Minibinder variants against the methyltransferase RsmD

The target was RsmD from Alphaproteobacteria, the enzyme that methylates guanine 966 of 16S rRNA. The binding site combined a helix with nearby loops and presented several arginines, small alanine and serine side chains, and a tryptophan.

Target sequence: MRIIAGKLRGRRLESPAGRAIRPTSDRLRETLFNFLAHRPQQPLAGARVADLFAGTGALGFEALSRGAHSVCFVEHSHAARRLLHANAEQLGVRAQCHVLARDACRLPWAAQAFDLIFIDPPYRRGLAGRALASARASGWIGPKTWVVIERALGDASEAVAWPGVAETRAQGDSELVILHPTGNGWESSL

Starting minibinder, 89 residues: SELTPLGWTYEELAVLLTEDMEELVNGIRRLIRKARAMKPGSKERKKVVRMTKQMIRDLMAYISLYKDEVPKVVEKYMKKLRELMKQVR

Predicted starting complex, target first:
Amino acid sequence: MRIIAGKLRGRRLESPAGRAIRPTSDRLRETLFNFLAHRPQQPLAGARVADLFAGTGALGFEALSRGAHSVCFVEHSHAARRLLHANAEQLGVRAQCHVLARDACRLPWAAQAFDLIFIDPPYRRGLAGRALASARASGWIGPKTWVVIERALGDASEAVAWPGVAETRAQGDSELVILHPTGNGWESSL
Amino acid sequence: SELTPLGWTYEELAVLLTEDMEELVNGIRRLIRKARAMKPGSKERKKVVRMTKQMIRDLMAYISLYKDEVPKVVEKYMKKLRELMKQVR
């Protein structure tokens, strides 16, 4: 797996050998980040990013490559956290990365909201809605936060209620749900 | 013993959610105190009150997702959150 664009373009990420961890596909990542890059609100530029269910960190490291300030990777698997640390070291971005050993459905209180949150759980287990609810309840989502959810195409178990603007983009067997504030921000949250 | 969607036993989930909810409820209490220290009727106080009420609703929605797994924990914190909502002014 390689970083697609930005200051780390072409750099390789270490991934689990022979394991059934589903990474976001190169095509889906390209679609997502092209969409974000063309938003007038510029949700990536200088962003404090949270990568929930981080895995190898493909989404969070791509965001850093494209101008994010920092990433908090949330990952409960020890093996996946070792890969996150190795990738941060290899990419020379260790100082911009925080690895939180936590279940993303049970987030701790945040002193400051994130600008952009990725939610990319194992498919069809009803985890995206729980992680979103945890992020809202724990102060991770503020008035200007963008949230990106990846789920299996047509997965009704991951239906998400959202007070702002929601856009959906399908790619193969997956879809992205992109939640972003209206021009005045999130008035129904923090 | 049955496992939750993320692989916790129901007993483990009950303990973990209780600990998490206490921290989040304490955060709500701090916001209630912050609002009460602000000038009555001010625009700033009204904003903090609105934000605090929304956080309580978000926390109620969050914990209610677990009602089938840990109903006693959910019932305890739903009651506590309803009491906190009455204090936000």

The binder met the target through an N-terminal loop and two helices. All structures were computed, and each effect on binding was a prediction from a model's scoring of the interface, not a measurement. Every mutant was built on and compared with the parent, meaning the best design at that point.

W8->Y, in the binder's loop, gave a predicted gain. Tryptophan had hydrogen-bonded to target D103, whereas tyrosine bonded to both D103 and R106. A hydroxyl can donate and accept hydrogen bonds, which probably suited this pair of acidic and basic partners. Y8 was carried forward.

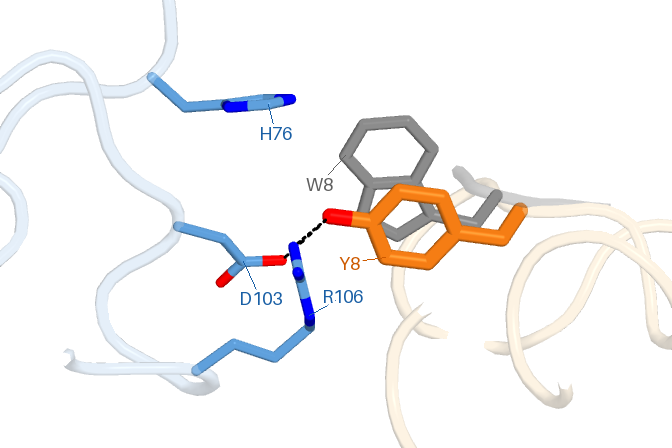
W8->Y near target H76, D103 and R106, with the old side chain in gray, the new one in orange and target residues in blue. Throughout, dashed lines are the polar contacts of just the one model drawn; a bond that most other predictions lack is treated as absent in the text.

Y62->V, in the second helix, was far inferior by the score. The tyrosine had lain against target A133, S134 and A137 and hydrogen-bonded to the backbone of C105. With valine, the binder could not be placed reliably, perhaps because a short, branched side chain could not span that surface. The parent kept Y62.

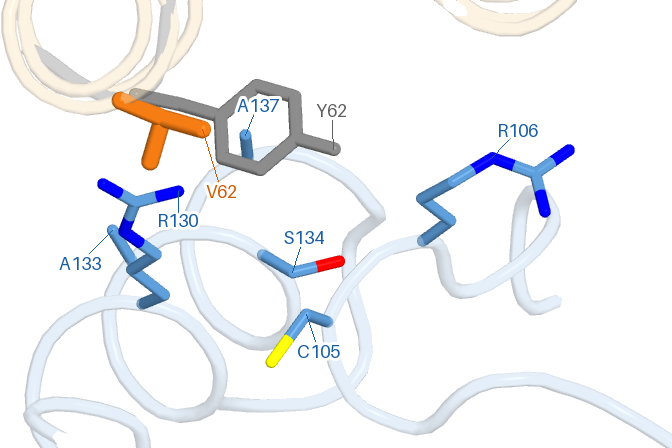
Y62->V overlaid on the parent's pose, with target C105, A133, S134 and A137.

L59->V, in the same helix, was superior by the score and became the parent. Leucine had only grazed target A137, while valine sat against it. The smaller side chain may have let the two helices fit together more closely.

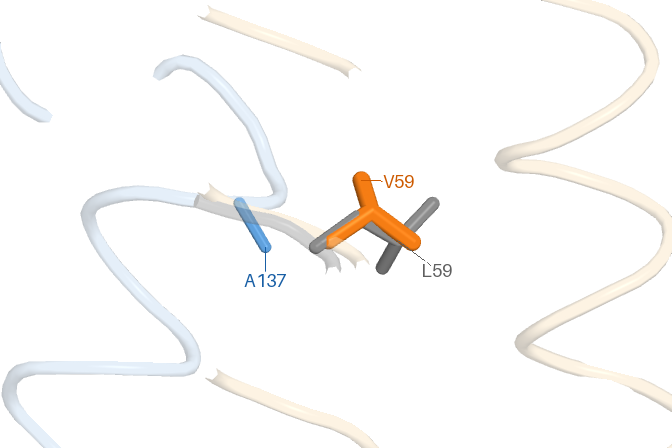
L59->V beside target A137.

R50->N, earlier in the second helix, left the prediction about level and was not kept. Neither side chain had a lasting contact with the target. Binder L6 lost its packing against target L127, at no evident cost.

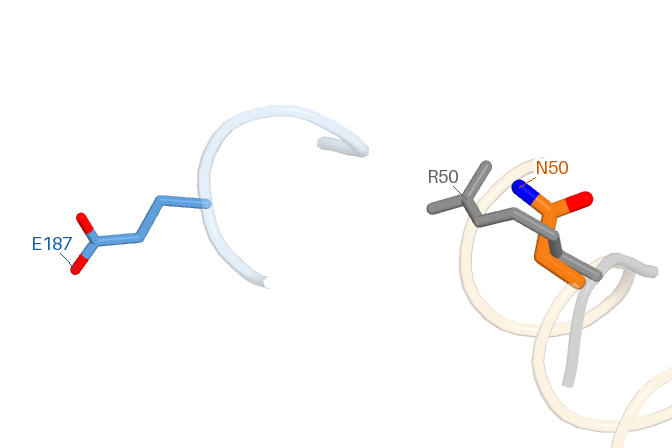
R50->N with target E187.

A predicted loss followed L6->F in the loop. Leucine had rested on target C105 and L127, but phenylalanine lay against R130 instead. That arginine lost both its packing with binder Y66 and its salt bridge to binder E69, suggesting that the larger ring disturbed its existing partners. L6 stayed.

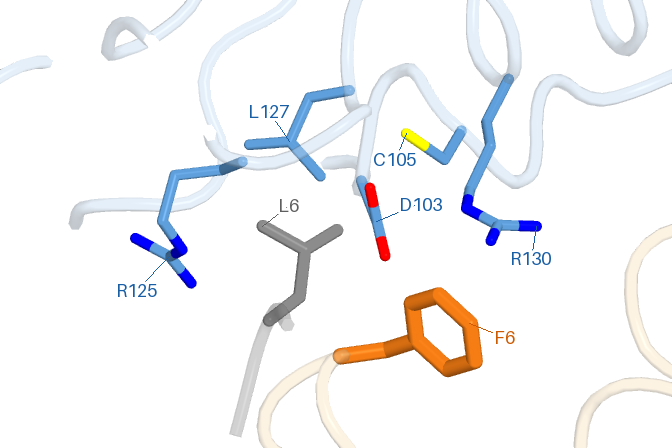
L6->F among target C105, L127 and R130.

Together, Q54->D and Y62->F in the second helix scored much like the parent. Position 54 gave up its contact with target S188. Phenylalanine still covered target A133, S134 and A137 but had no hydroxyl to bond to the C105 backbone, and binder L6 came away from target L127. The pair was not adopted.

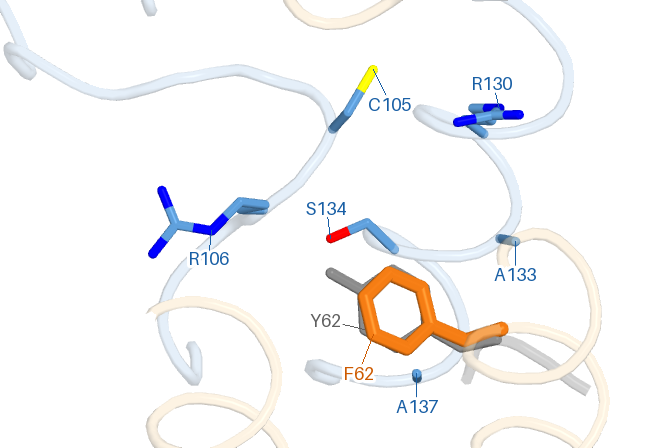
Y62->F from the double mutant, with target C105, A133, S134 and A137.

Combining M55->L with Y62->L, also in the second helix, brought a large predicted loss. In the parent, M55 had leaned on target W109, while Y62 reached from the target helix to the C105 backbone. The mutant had no dependable bound arrangement and was dropped. Removing the ring at 62 was a plausible cause, given the valine result, but the two mutations could not be separated.

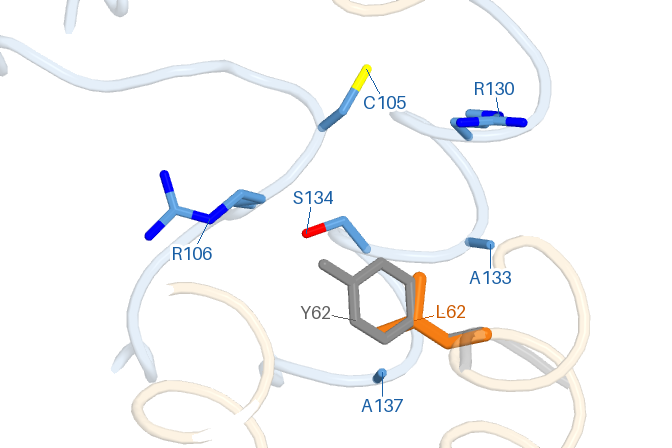
Y62->L superimposed on the parent's pose, near target C105, A133, S134 and A137.

On its own, Y62->F was far inferior by the score and was set aside. It removed only the hydroxyl that bonded to target C105, yet the binder's placement became uncertain. The hydrogen bond probably helped, but it could not be called essential, since F62 had been tolerated alongside D54. Extra negative charge near an arginine-rich site might have compensated in that mutant, although D54 showed no stable contact to support the idea.

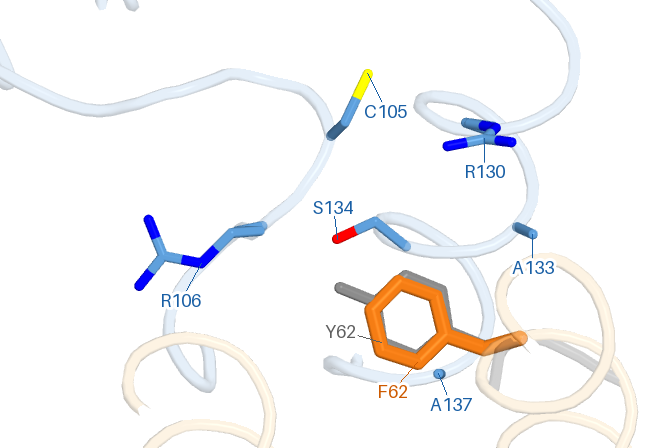
Y62->F alone, laid onto the parent's pose beside target C105, A133, S134 and A137.

D58->V, in the second helix, produced a large predicted loss. Aspartate had formed a salt bridge with target R136. Valine touched R136 and A137 but could not pair with the charge, the binder shifted, and its V59 lost contact with target A137. Nonpolar packing was apparently a poor substitute for the salt bridge, and D58 remained.

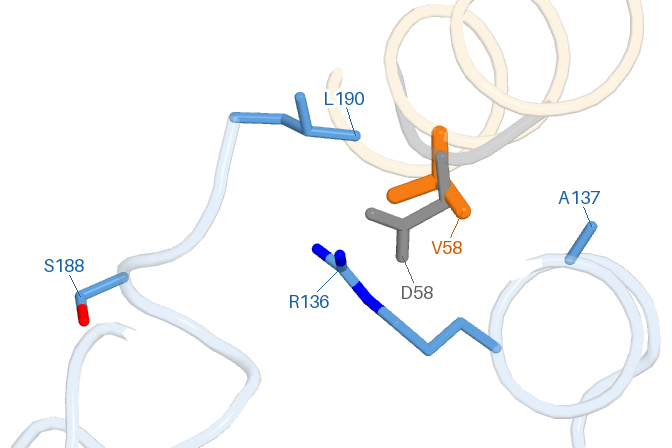
D58->V with target R136, A137, S188 and L190.

The second-helix mutant M51->I was also far inferior by the score and was discarded. Methionine had made no persistent contact with the target, yet isoleucine left the model unsure where the binder sat. The contacts did not explain this result.

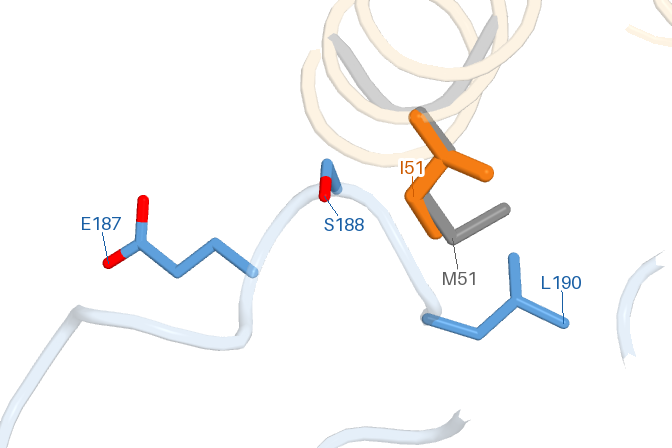
M51->I overlaid on the parent's pose, with target E187, S188 and L190.

Q54->T gave neither a predicted gain nor a loss, so the parent stood. Glutamine had touched target S188, and threonine found no regular partner, which suggested that this contact contributed little.

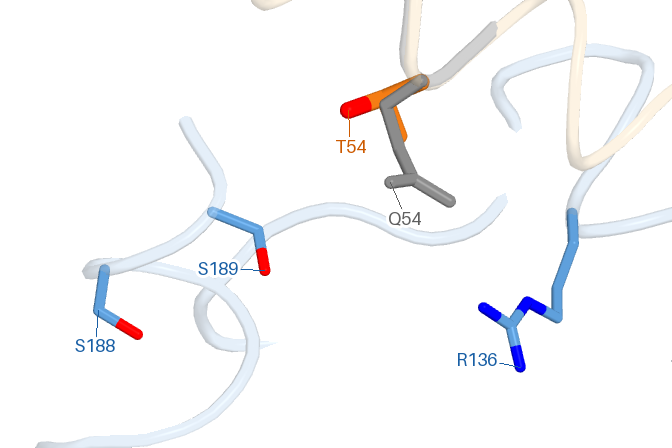
Q54->T near target R136, S188 and S189.

The second-helix pair R50->E and M55->R yielded a predicted gain, and both were carried forward. Position 50 still had no consistent contact. R55 kept methionine's packing against target W109 and also reached A137. In the binder's first helix, E23 now lay against target W109 and hydrogen-bonded to its backbone, while L24 met target A137. Arginine's long chain and flat charged end suit a tryptophan neighbour, and glutamate may have complemented the site's positive charge, but neither mutation was tested alone.

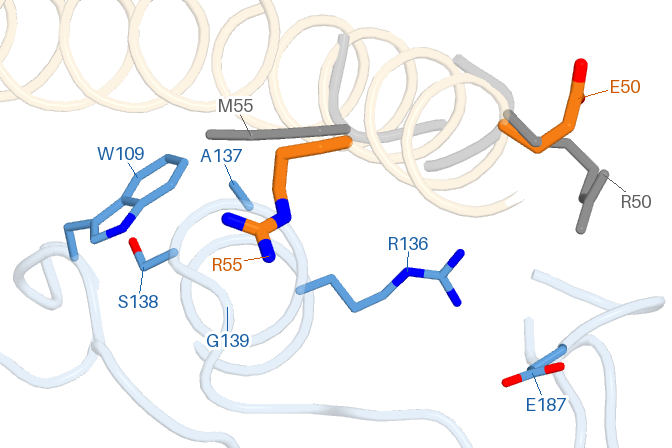
M55->R and R50->E with target W109, R136, A137 and E187.

In the loop, P5->L made little difference to the score and was not retained. The backbone hydrogen bond to target R125 survived. Leucine added packing against target L127 and R130, and binder L6 reached target R106, so extra contacts did not necessarily mean stronger predicted binding.

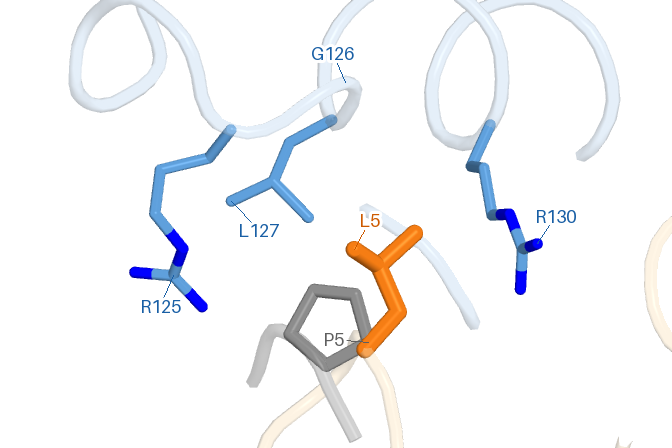
P5->L beside target R125, L127 and R130.

With D58->Q came a large predicted loss, and the parent again kept its aspartate. Glutamine is polar but longer and uncharged, and no trustworthy complex emerged. Taken with the valine mutant, this pointed to a need for negative charge opposite target R136.

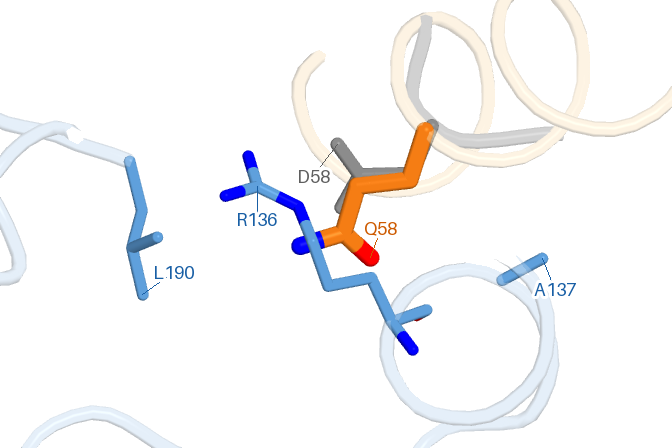
D58->Q superimposed on the parent's pose, with target R136, A137 and L190.

Y66->F, late in the second helix, was on a par with the parent and was not taken up. Tyrosine had packed against target R130, which phenylalanine only brushed, while binder L6 gained a contact with target R106. The hydroxyl seemed to matter little here.

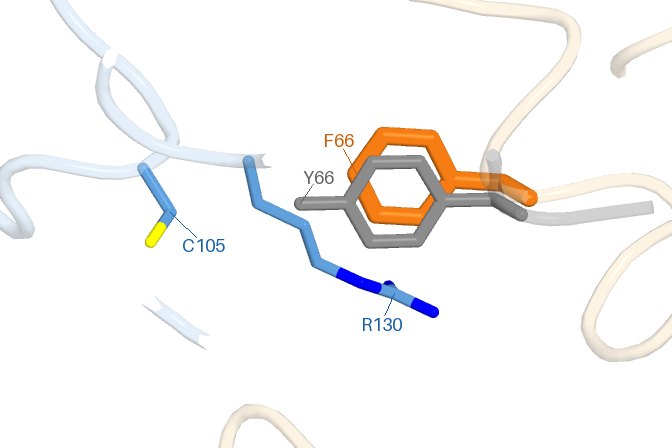
Y66->F near target C105 and R130.

Pairing P5->E in the loop with I28->L in the first helix left the score essentially unchanged. E5 preserved the backbone bond to target R125 and touched R130 without forming a salt bridge. Binder L28 rested on target W109 as isoleucine had. Neither mutation was kept.

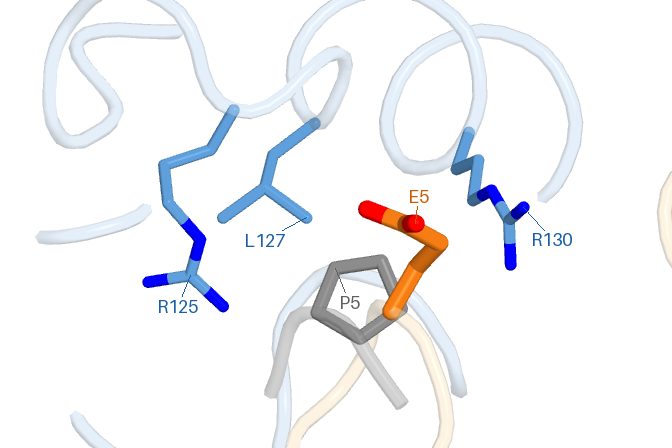
P5->E with target R125, L127 and R130.

The best design overall carried W8->Y, R50->E, M55->R and L59->V. It was far superior to the start by the score, and its interface was predicted with confidence.

Final sequence: SELTPLGYTYEELAVLLTEDMEELVNGIRRLIRKARAMKPGSKERKKVVEMTKQRIRDVMAYISLYKDEVPKVVEKYMKKLRELMKQVR

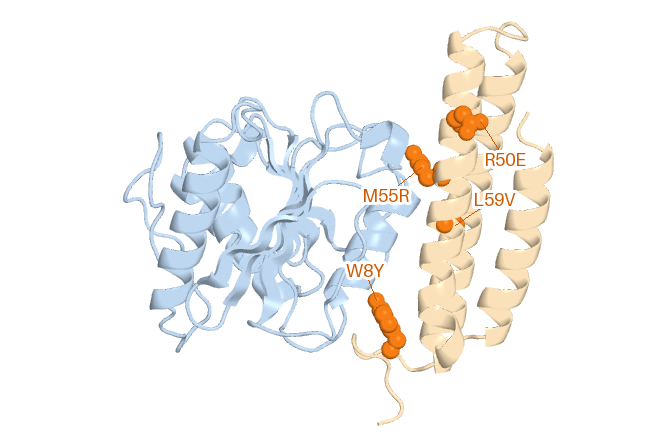
The final complex, with the target in pale blue, the binder in pale orange and side chains that differ from the start as orange spheres.

The predictions favored a second helix anchored by tyrosine at 62, covering target A133, S134 and A137 and bonding to the C105 backbone, and by aspartate at 58, paired with target R136. They preferred a compact valine at 59 against target A137, and arginine at 55, tested only with E50, against target W109. Binder E23, L24, I28 and L31 also surrounded that tryptophan. In the loop, they favored leucine at 6 and tyrosine at 8, the latter linking target D103 and R106. Salt bridges from binder D20 to target R102 and R106, and from binder E69 to target R130, completed the charge pairing, although neither position was mutated.

The changes to avoid, by these predictions, were an aliphatic residue at 62, a neutral one at 58, a bulky ring at 6 and isoleucine at 51. Phenylalanine at 62 was risky, holding level only in the company of D54. Binder positions 5, 28, 50, 54 and 66 accepted the substitutions tried and appeared to offer the most freedom.